The binder, a nanobody, covered a patch of loops and strand residues on restriction endonuclease subunit S from Pseudomonadota, where hydrophobic side chains lay among aspartates and exposed backbone groups.

Target sequence: MPAEALCEAVIDCKNRTPPETADGHPVIRTPNVRDGKLVWIDLAFTDAASYEVWTARGRPKAGDVVITREAPFGEARVIPEQVYAPCLGQRMMMYQTAPGKLRADYLVYAIYSHRVQKRLFELAGGSTVGHIRVGDIRTLSIPHPMEVNEQERIASALNGISNGLKDAANTHKKLCSIKQGLMEDLLTGERRVTQLLAQAETQ

Starting binder sequence: DVQLQASGGGSVQAGGSLRLSCVASQNLSSFDSIGWYRQVPGSQRERVALIHYDLTGYAGSVEGRFTISRDNAKNSIYLQMNNLKPEDSAVYYCRANNKGDYWGQGTQVTVSS

Predicted starting complex, target first:
Amino acid sequence: MPAEALCEAVIDCKNRTPPETADGHPVIRTPNVRDGKLVWIDLAFTDAASYEVWTARGRPKAGDVVITREAPFGEARVIPEQVYAPCLGQRMMMYQTAPGKLRADYLVYAIYSHRVQKRLFELAGGSTVGHIRVGDIRTLSIPHPMEVNEQERIASALNGISNGLKDAANTHKKLCSIKQGLMEDLLTGERRVTQLLAQAETQ
Amino acid sequence: DVQLQASGGGSVQAGGSLRLSCVASQNLSSFDSIGWYRQVPGSQRERVALIHYDLTGYAGSVEGRFTISRDNAKNSIYLQMNNLKPEDSAVYYCRANNKGDYWGQGTQVTVSS
């Protein structure tokens, strides 16, 4: 089923990024979407006048799915609640899913499936530095259960796994920090081993 | 008028950590944006970290090492700086913005190699 048939709208951005300002409306750019996450590196803003121009075709909102067409292509994310009144930079598109047909969280998982990622790579000309045409994003074939309840069960199961991975990564990061501090203190002779081992056990 | 008082700067060896604090004279909820900037002599101030309403963002040079946070009860803005590098040496300024634009007096951070 093509993506546009499962959405209320599929909206492309203007062919340029809006003028940057110090404050105002957040601009979601292609570097801000990585591995299904929004990464706010060098967060850009634009003013209210530019916001109106760049959102004339549709206003991005929480629950919409952004997708990248180029540099990188094939990255996607549901816009989270904490992103207020954003607009999209060039090479960004969004899916506004139809609630009775397609869940936004399910759509992101489907986009990251091997089948869809392979298709996106082919649409980009078989190159990691290629781009995907607007029309190909609109007609992207999305494997989906007919019932939204099944999509919900699948998304809930994958969310549970993703949360477990996040918790494991946080624990790993914490332990790496403890290990690094222990190495620094013990190898320089600045602290006693007994004291540091007690701290590590309270994690 | 709004006053911002920055503190927590100092000298630290590379790889070390510092925590900057900034106390505002008004409730933090009255601002659209709060953040930290830094400036090396002879250069323009650069944005390091920002909270815009509920959105948190970082400069690419500090991502993964610095964390901005706030405590509304104490009207305080924090910058936790981990794994510090000599290039992080600068005067750090807190900023708050709404209809006006308000800056702290700055606090020096010096990272030795």

Numbering runs sequentially along each chain and follows no antibody scheme. All structures and outcomes here were computed by a structure prediction model, and real binding may differ.

At the start, the binder's CDR2 laid L50, H52 and L55 over a hydrophobic cluster of target residues: P26, W40, L43 and F45. Binder residues R47, Y58 and G60 hydrogen-bonded to the target loop spanning W40 to L43, while R95 in CDR3 formed a salt bridge with target D23.

## Trial 1: H52N

The CDR2 mutation H52N weakened predicted binding. Histidine had rested against target F45 and hydrogen-bonded to the backbone of target G24. The smaller asparagine may have filled that space less well in this background, but the variant could not be placed reliably.

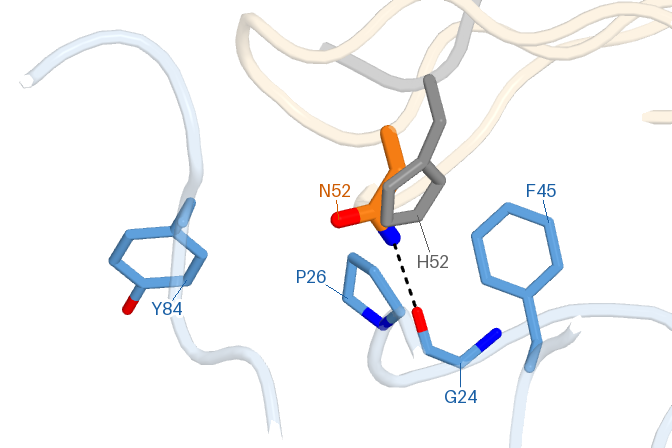
H52N near target G24, P26 and F45, with the old side chain gray, the new one orange and target residues blue. The close-ups each come from a single predicted structure, whose polar contacts are dashed; the description keeps to bonds found in a majority of the models.

## Trial 2: L55F+T56A+G57D

With L55F+T56A+G57D in CDR2, predicted binding was much weaker. L55 had nestled against target P26, W40 and L43, while T56 and G57 grazed W40. Extra bulk or charge beside this hydrophobic cluster may have hurt, although no dependable pose emerged.

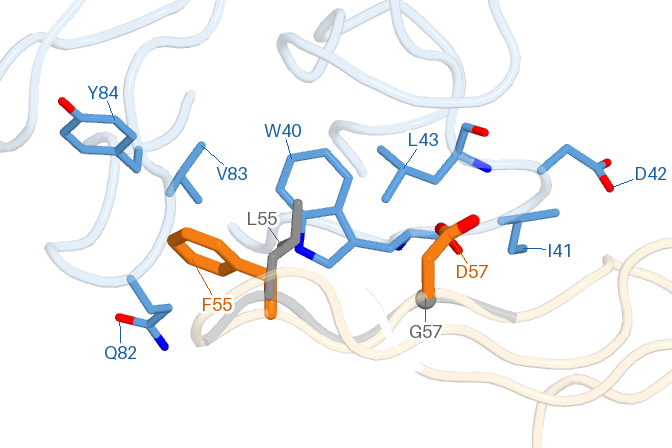
L55F and G57D, overlaid on the earlier pose, near target W40 and L43.

## Trial 3: S33G+L50M+R95F

S33G+L50M+R95F, spanning all three CDRs, gave weaker predicted binding and an uncertain pose. S33 had made no lasting contact, whereas L50 had touched target L43 and F45. Phenylalanine could not replace R95's salt bridge to target D23, one plausible cost among the three changes.

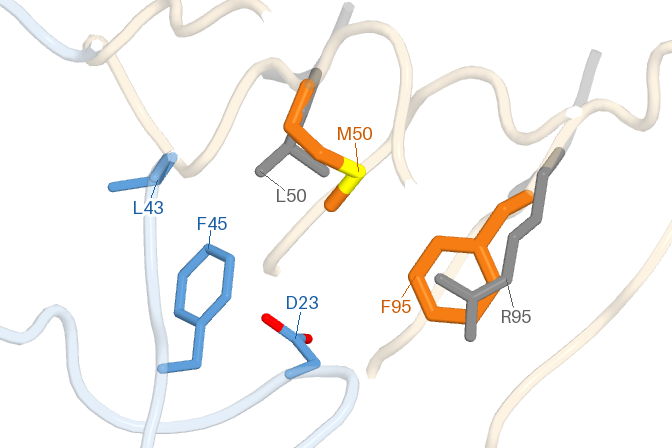
L50M and R95F with target D23, L43 and F45.

## Trial 4: T56I

Predicted binding grew stronger with T56I, which became the running best. Both threonine and isoleucine only brushed target W40 from this CDR2 position, so the contacts did not explain the gain.

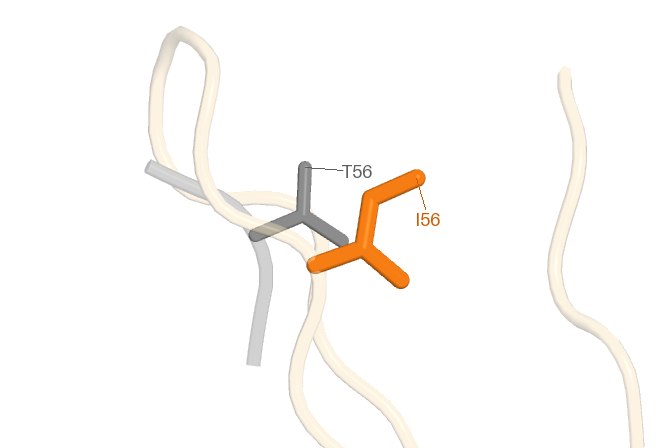
T56I, with no target residue near enough to draw.

## Trial 5: Y58L

Y58L in CDR2 left predicted binding weaker than that of the running best. Y58 had formed backbone-to-backbone hydrogen bonds with target W40 and D42. Leucine offers the same backbone groups, so the ring may have helped position them; the new contacts remained unresolved.

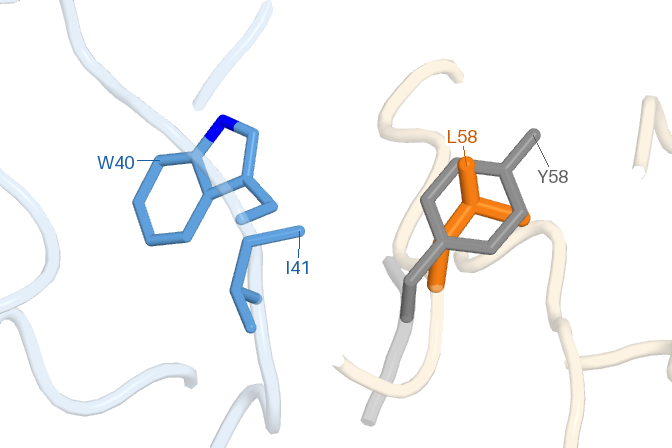
Y58L beside target W40 and I41.

## Trial 6: Y58R

At the same position, Y58R made predicted binding far weaker, with no settled pose. Neither an aliphatic nor a positively charged side chain had substituted for tyrosine, again suggesting a supporting role for the ring.

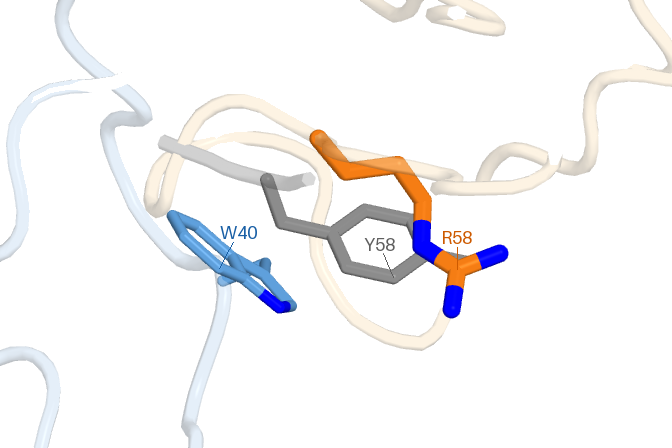
Y58R beside target W40.

## Trial 7: G57F

Predicted binding weakened sharply with G57F. This CDR2 glycine had just reached target W40. A phenyl ring probably needed more room than the site allowed, though the model found no reliable arrangement to confirm it.

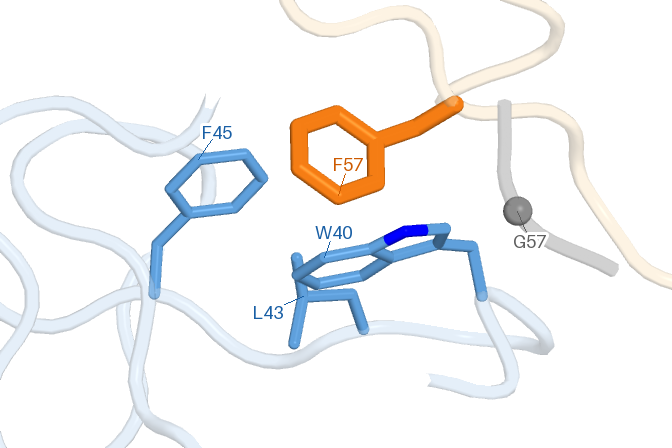
G57F near target W40, L43 and F45.

## Trial 8: H52F+L55W+G57E

H52F+L55W+G57E produced much weaker predicted binding. In the running best, H52 lay against target F45, L55 against P26 and W40, and G57 near W40. Enlarging all three may have crowded the interface, but the uncertain pose left their separate effects unknown.

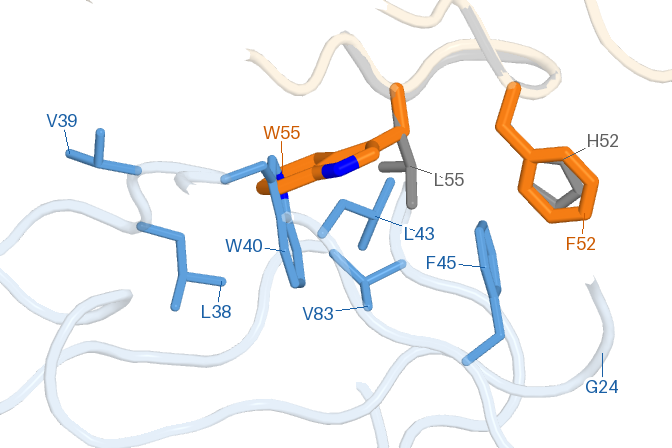
L55W and H52F, overlaid on the earlier pose, near target W40, L43 and F45.

## Trial 9: G57S

G57S made predicted binding much stronger and joined T56I in the running best. Where glycine had scarcely met the target, serine packed against target W40 and L43 and hydrogen-bonded to the backbone of both. It appeared small enough to fit while bringing a hydroxyl to the loop's exposed peptide groups.

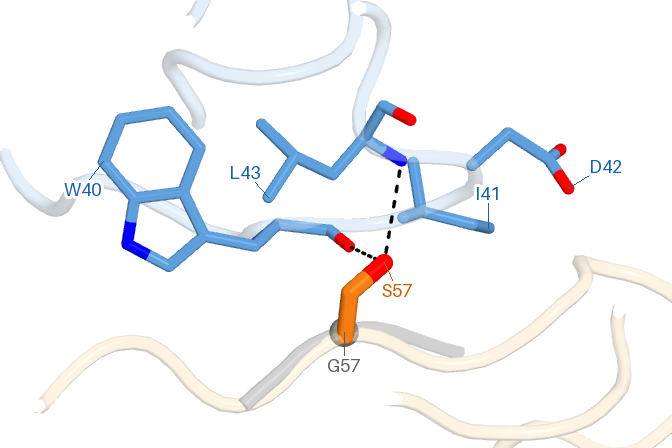
G57S beside target W40, I41, D42 and L43.

## Trial 10: D54A+L55I+N97G

Predicted binding was essentially unchanged by D54A+L55I+N97G, which was not kept. Alanine preserved D54's contact with target Q82, suggesting that the charge was dispensable. Position 55 retained target W40 and traded Q82 for P26, while CDR3 position 97 lost a marginal contact with target D23.

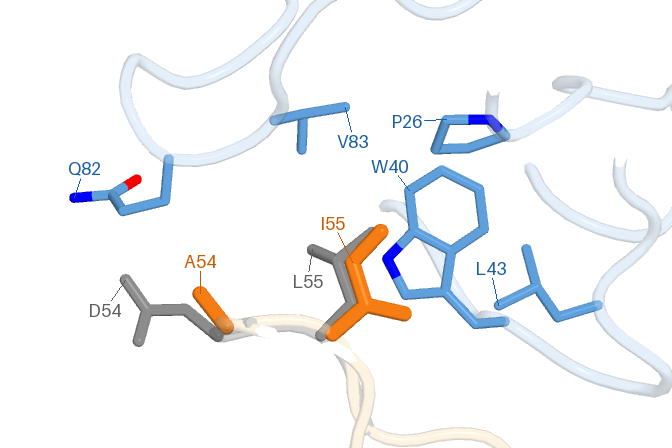
L55I and D54A with target P26, W40 and Q82.

## Trial 11: H52V+L55W+N97I

After H52V+L55W+N97I, predicted binding was far weaker. H52 had contacted target F45, L55 had met W40 and Q82, and N97 had skimmed D23; their replacements could not be located confidently. Tryptophan at 55, shared with trial 8, was perhaps too large, but it was never tested alone.

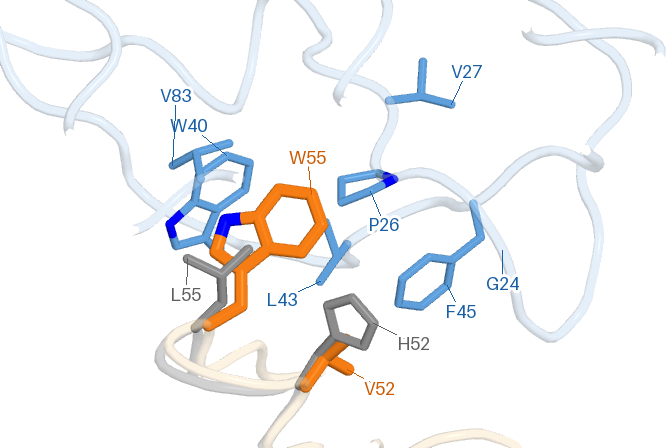
L55W and H52V, overlaid on the earlier pose, near target P26, W40 and F45.

## Trial 12: S57N+Y58K+A59D

The CDR2 mutations S57N+Y58K+A59D greatly weakened predicted binding, leaving no clear pose. They removed the serine hydroxyl and tyrosine ring, and put an acid where A59 had lightly touched target I41 and D42. Disturbed hydrogen bonds or repulsion from D42 could each have contributed.

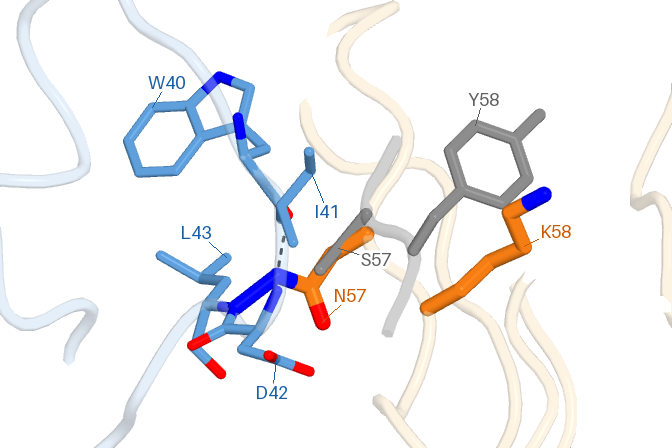
S57N and Y58K beside target W40, I41, D42 and L43.

## Trial 13: L55S+A59F+R95K

L55S+A59F+R95K led to much weaker predicted binding. Serine offered less surface than leucine to target W40 and Q82, phenylalanine added bulk near I41 and D42, and lysine altered D23's salt-bridge partner. Without a trustworthy pose, no single cause stood out.

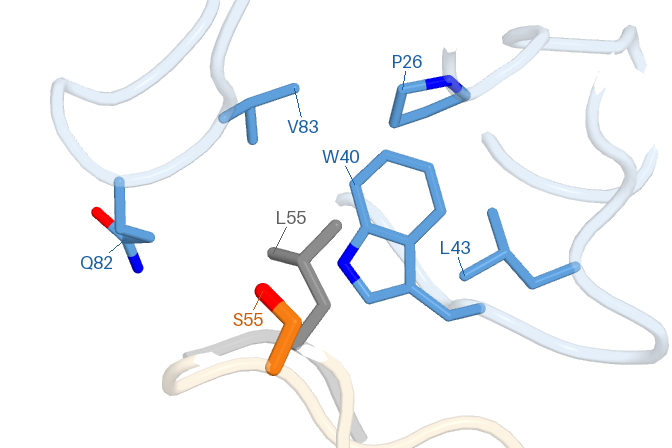
L55S, overlaid on the earlier pose, near target W40, L43 and Q82.

## Trial 14: L55I

On its own, L55I left predicted binding about the same, and the running best kept leucine. Isoleucine again held target W40 and exchanged Q82 for P26, apparently an even trade between similarly sized hydrophobic residues.

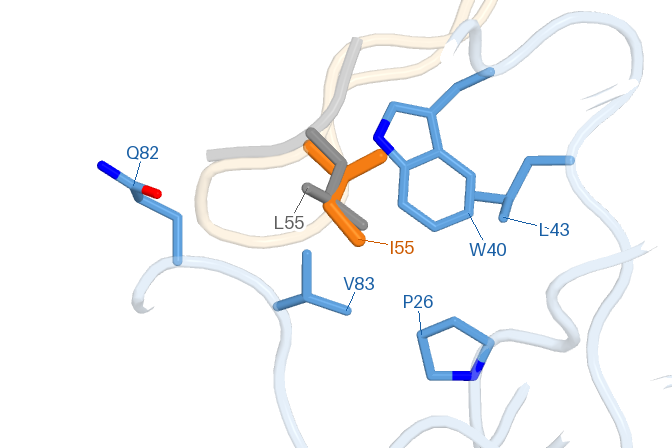
L55I with target P26, W40 and Q82.

## Trial 15: D32E+H52N+N97H

D32E+H52N+N97H strengthened predicted binding, and all three were carried forward. Position 32 in CDR1 still had no steady contact, N52 maintained packing against target F45, and H97 met target D23 more fully than asparagine had. Nearby, binder L55 gained target L43 and lost its packing against Q82. Since H52N alone had been unfavorable earlier, its effect may have depended on context or been outweighed by its companions.

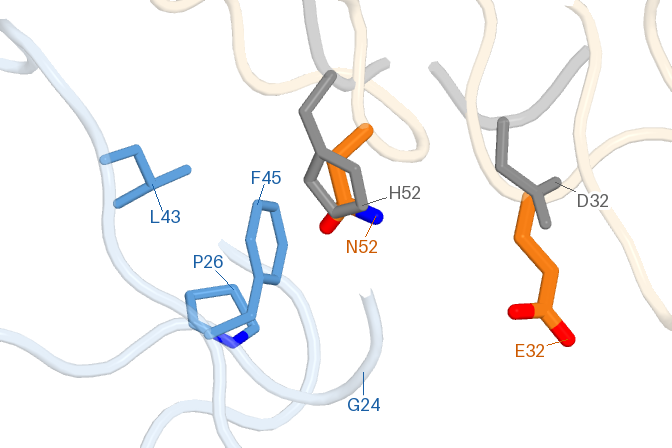
H52N and D32E, shown with target G24, P26, L43 and F45.

## Trial 16: S57L

With S57L, predicted binding became far weaker. Leucine touched target W40, L43 and F45 but lacked serine's hydrogen bonds. Binder L55 lost target L43 and V83, and binder Y58 lost its backbone bond to D42. New hydrogen bonds from binder S33, R47 and N52 to target D23, A22 and G24, respectively, did not compensate. The larger side chain seemed to have shifted the interface.

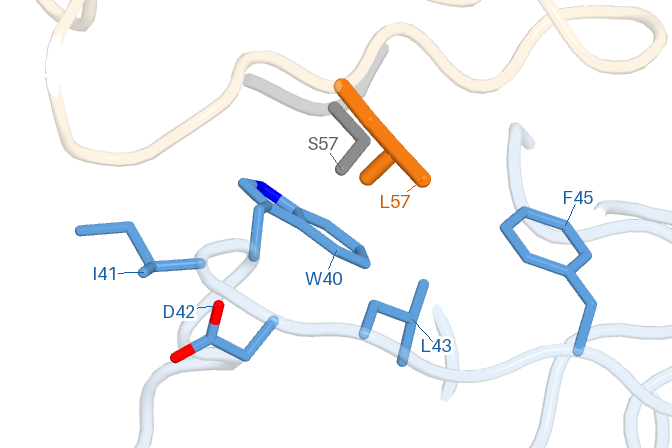
S57L near target W40, D42, L43 and F45.

## Trial 17: N52D

N52D weakened predicted binding substantially, and the pose became uncertain. Asparagine had leaned on target F45. Aspartate has nearly the same shape, so the likely cost was a negative charge beside a hydrophobic surface.

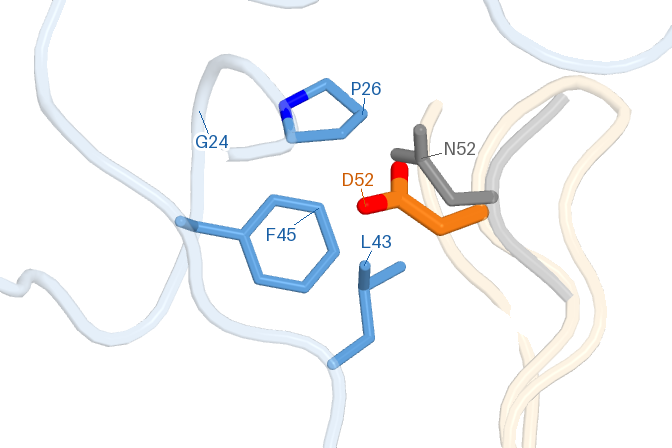
N52D, overlaid on the earlier pose, near target G24, P26 and F45.

## The resulting design

The overall best came from trial 15 and carried D32E+H52N+T56I+G57S+N97H. Its interface was confidently modelled, and its predicted binding was much stronger than at the start.

Final sequence: DVQLQASGGGSVQAGGSLRLSCVASQNLSSFESIGWYRQVPGSQRERVALINYDLISYAGSVEGRFTISRDNAKNSIYLQMNNLKPEDSAVYYCRAHNKGDYWGQGTQVTVSS

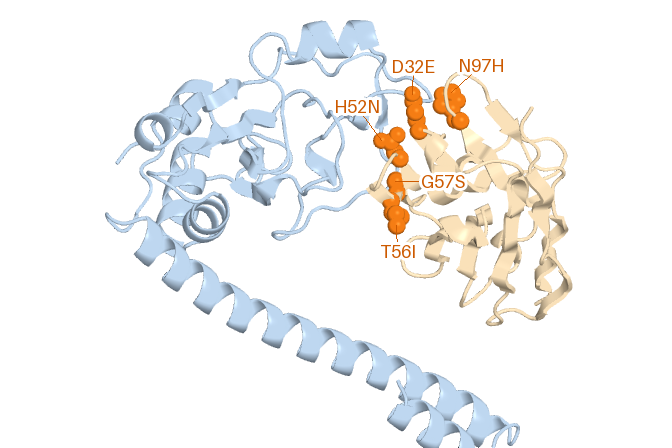
The final complex, with the target pale blue, the binder pale orange and side chains that differ from the start as orange spheres.

## What the target wanted

The predictions favored a CDR2 fitted closely against the target loop from W40 to L43. The clearest preference was serine at binder position 57, small and able to hydrogen-bond to that backbone. Tyrosine was preferred at 58, leucine or isoleucine served at 55, and isoleucine surpassed threonine at 56 for unclear reasons. Histidine or asparagine at 52 covered target F45, with asparagine appearing in a gain only alongside other mutations.

Around this core, the favored design kept L50 on target F45, framework R47, G60 and E63 along the same target loop, and R95 with H97 at target D23, although none was tested singly. The predictions argued against bulky residues at 57, negative charge at 52, and leucine or arginine at 58. Less certainly, because they appeared only in combinations, aromatic residues at 55 were also disfavored.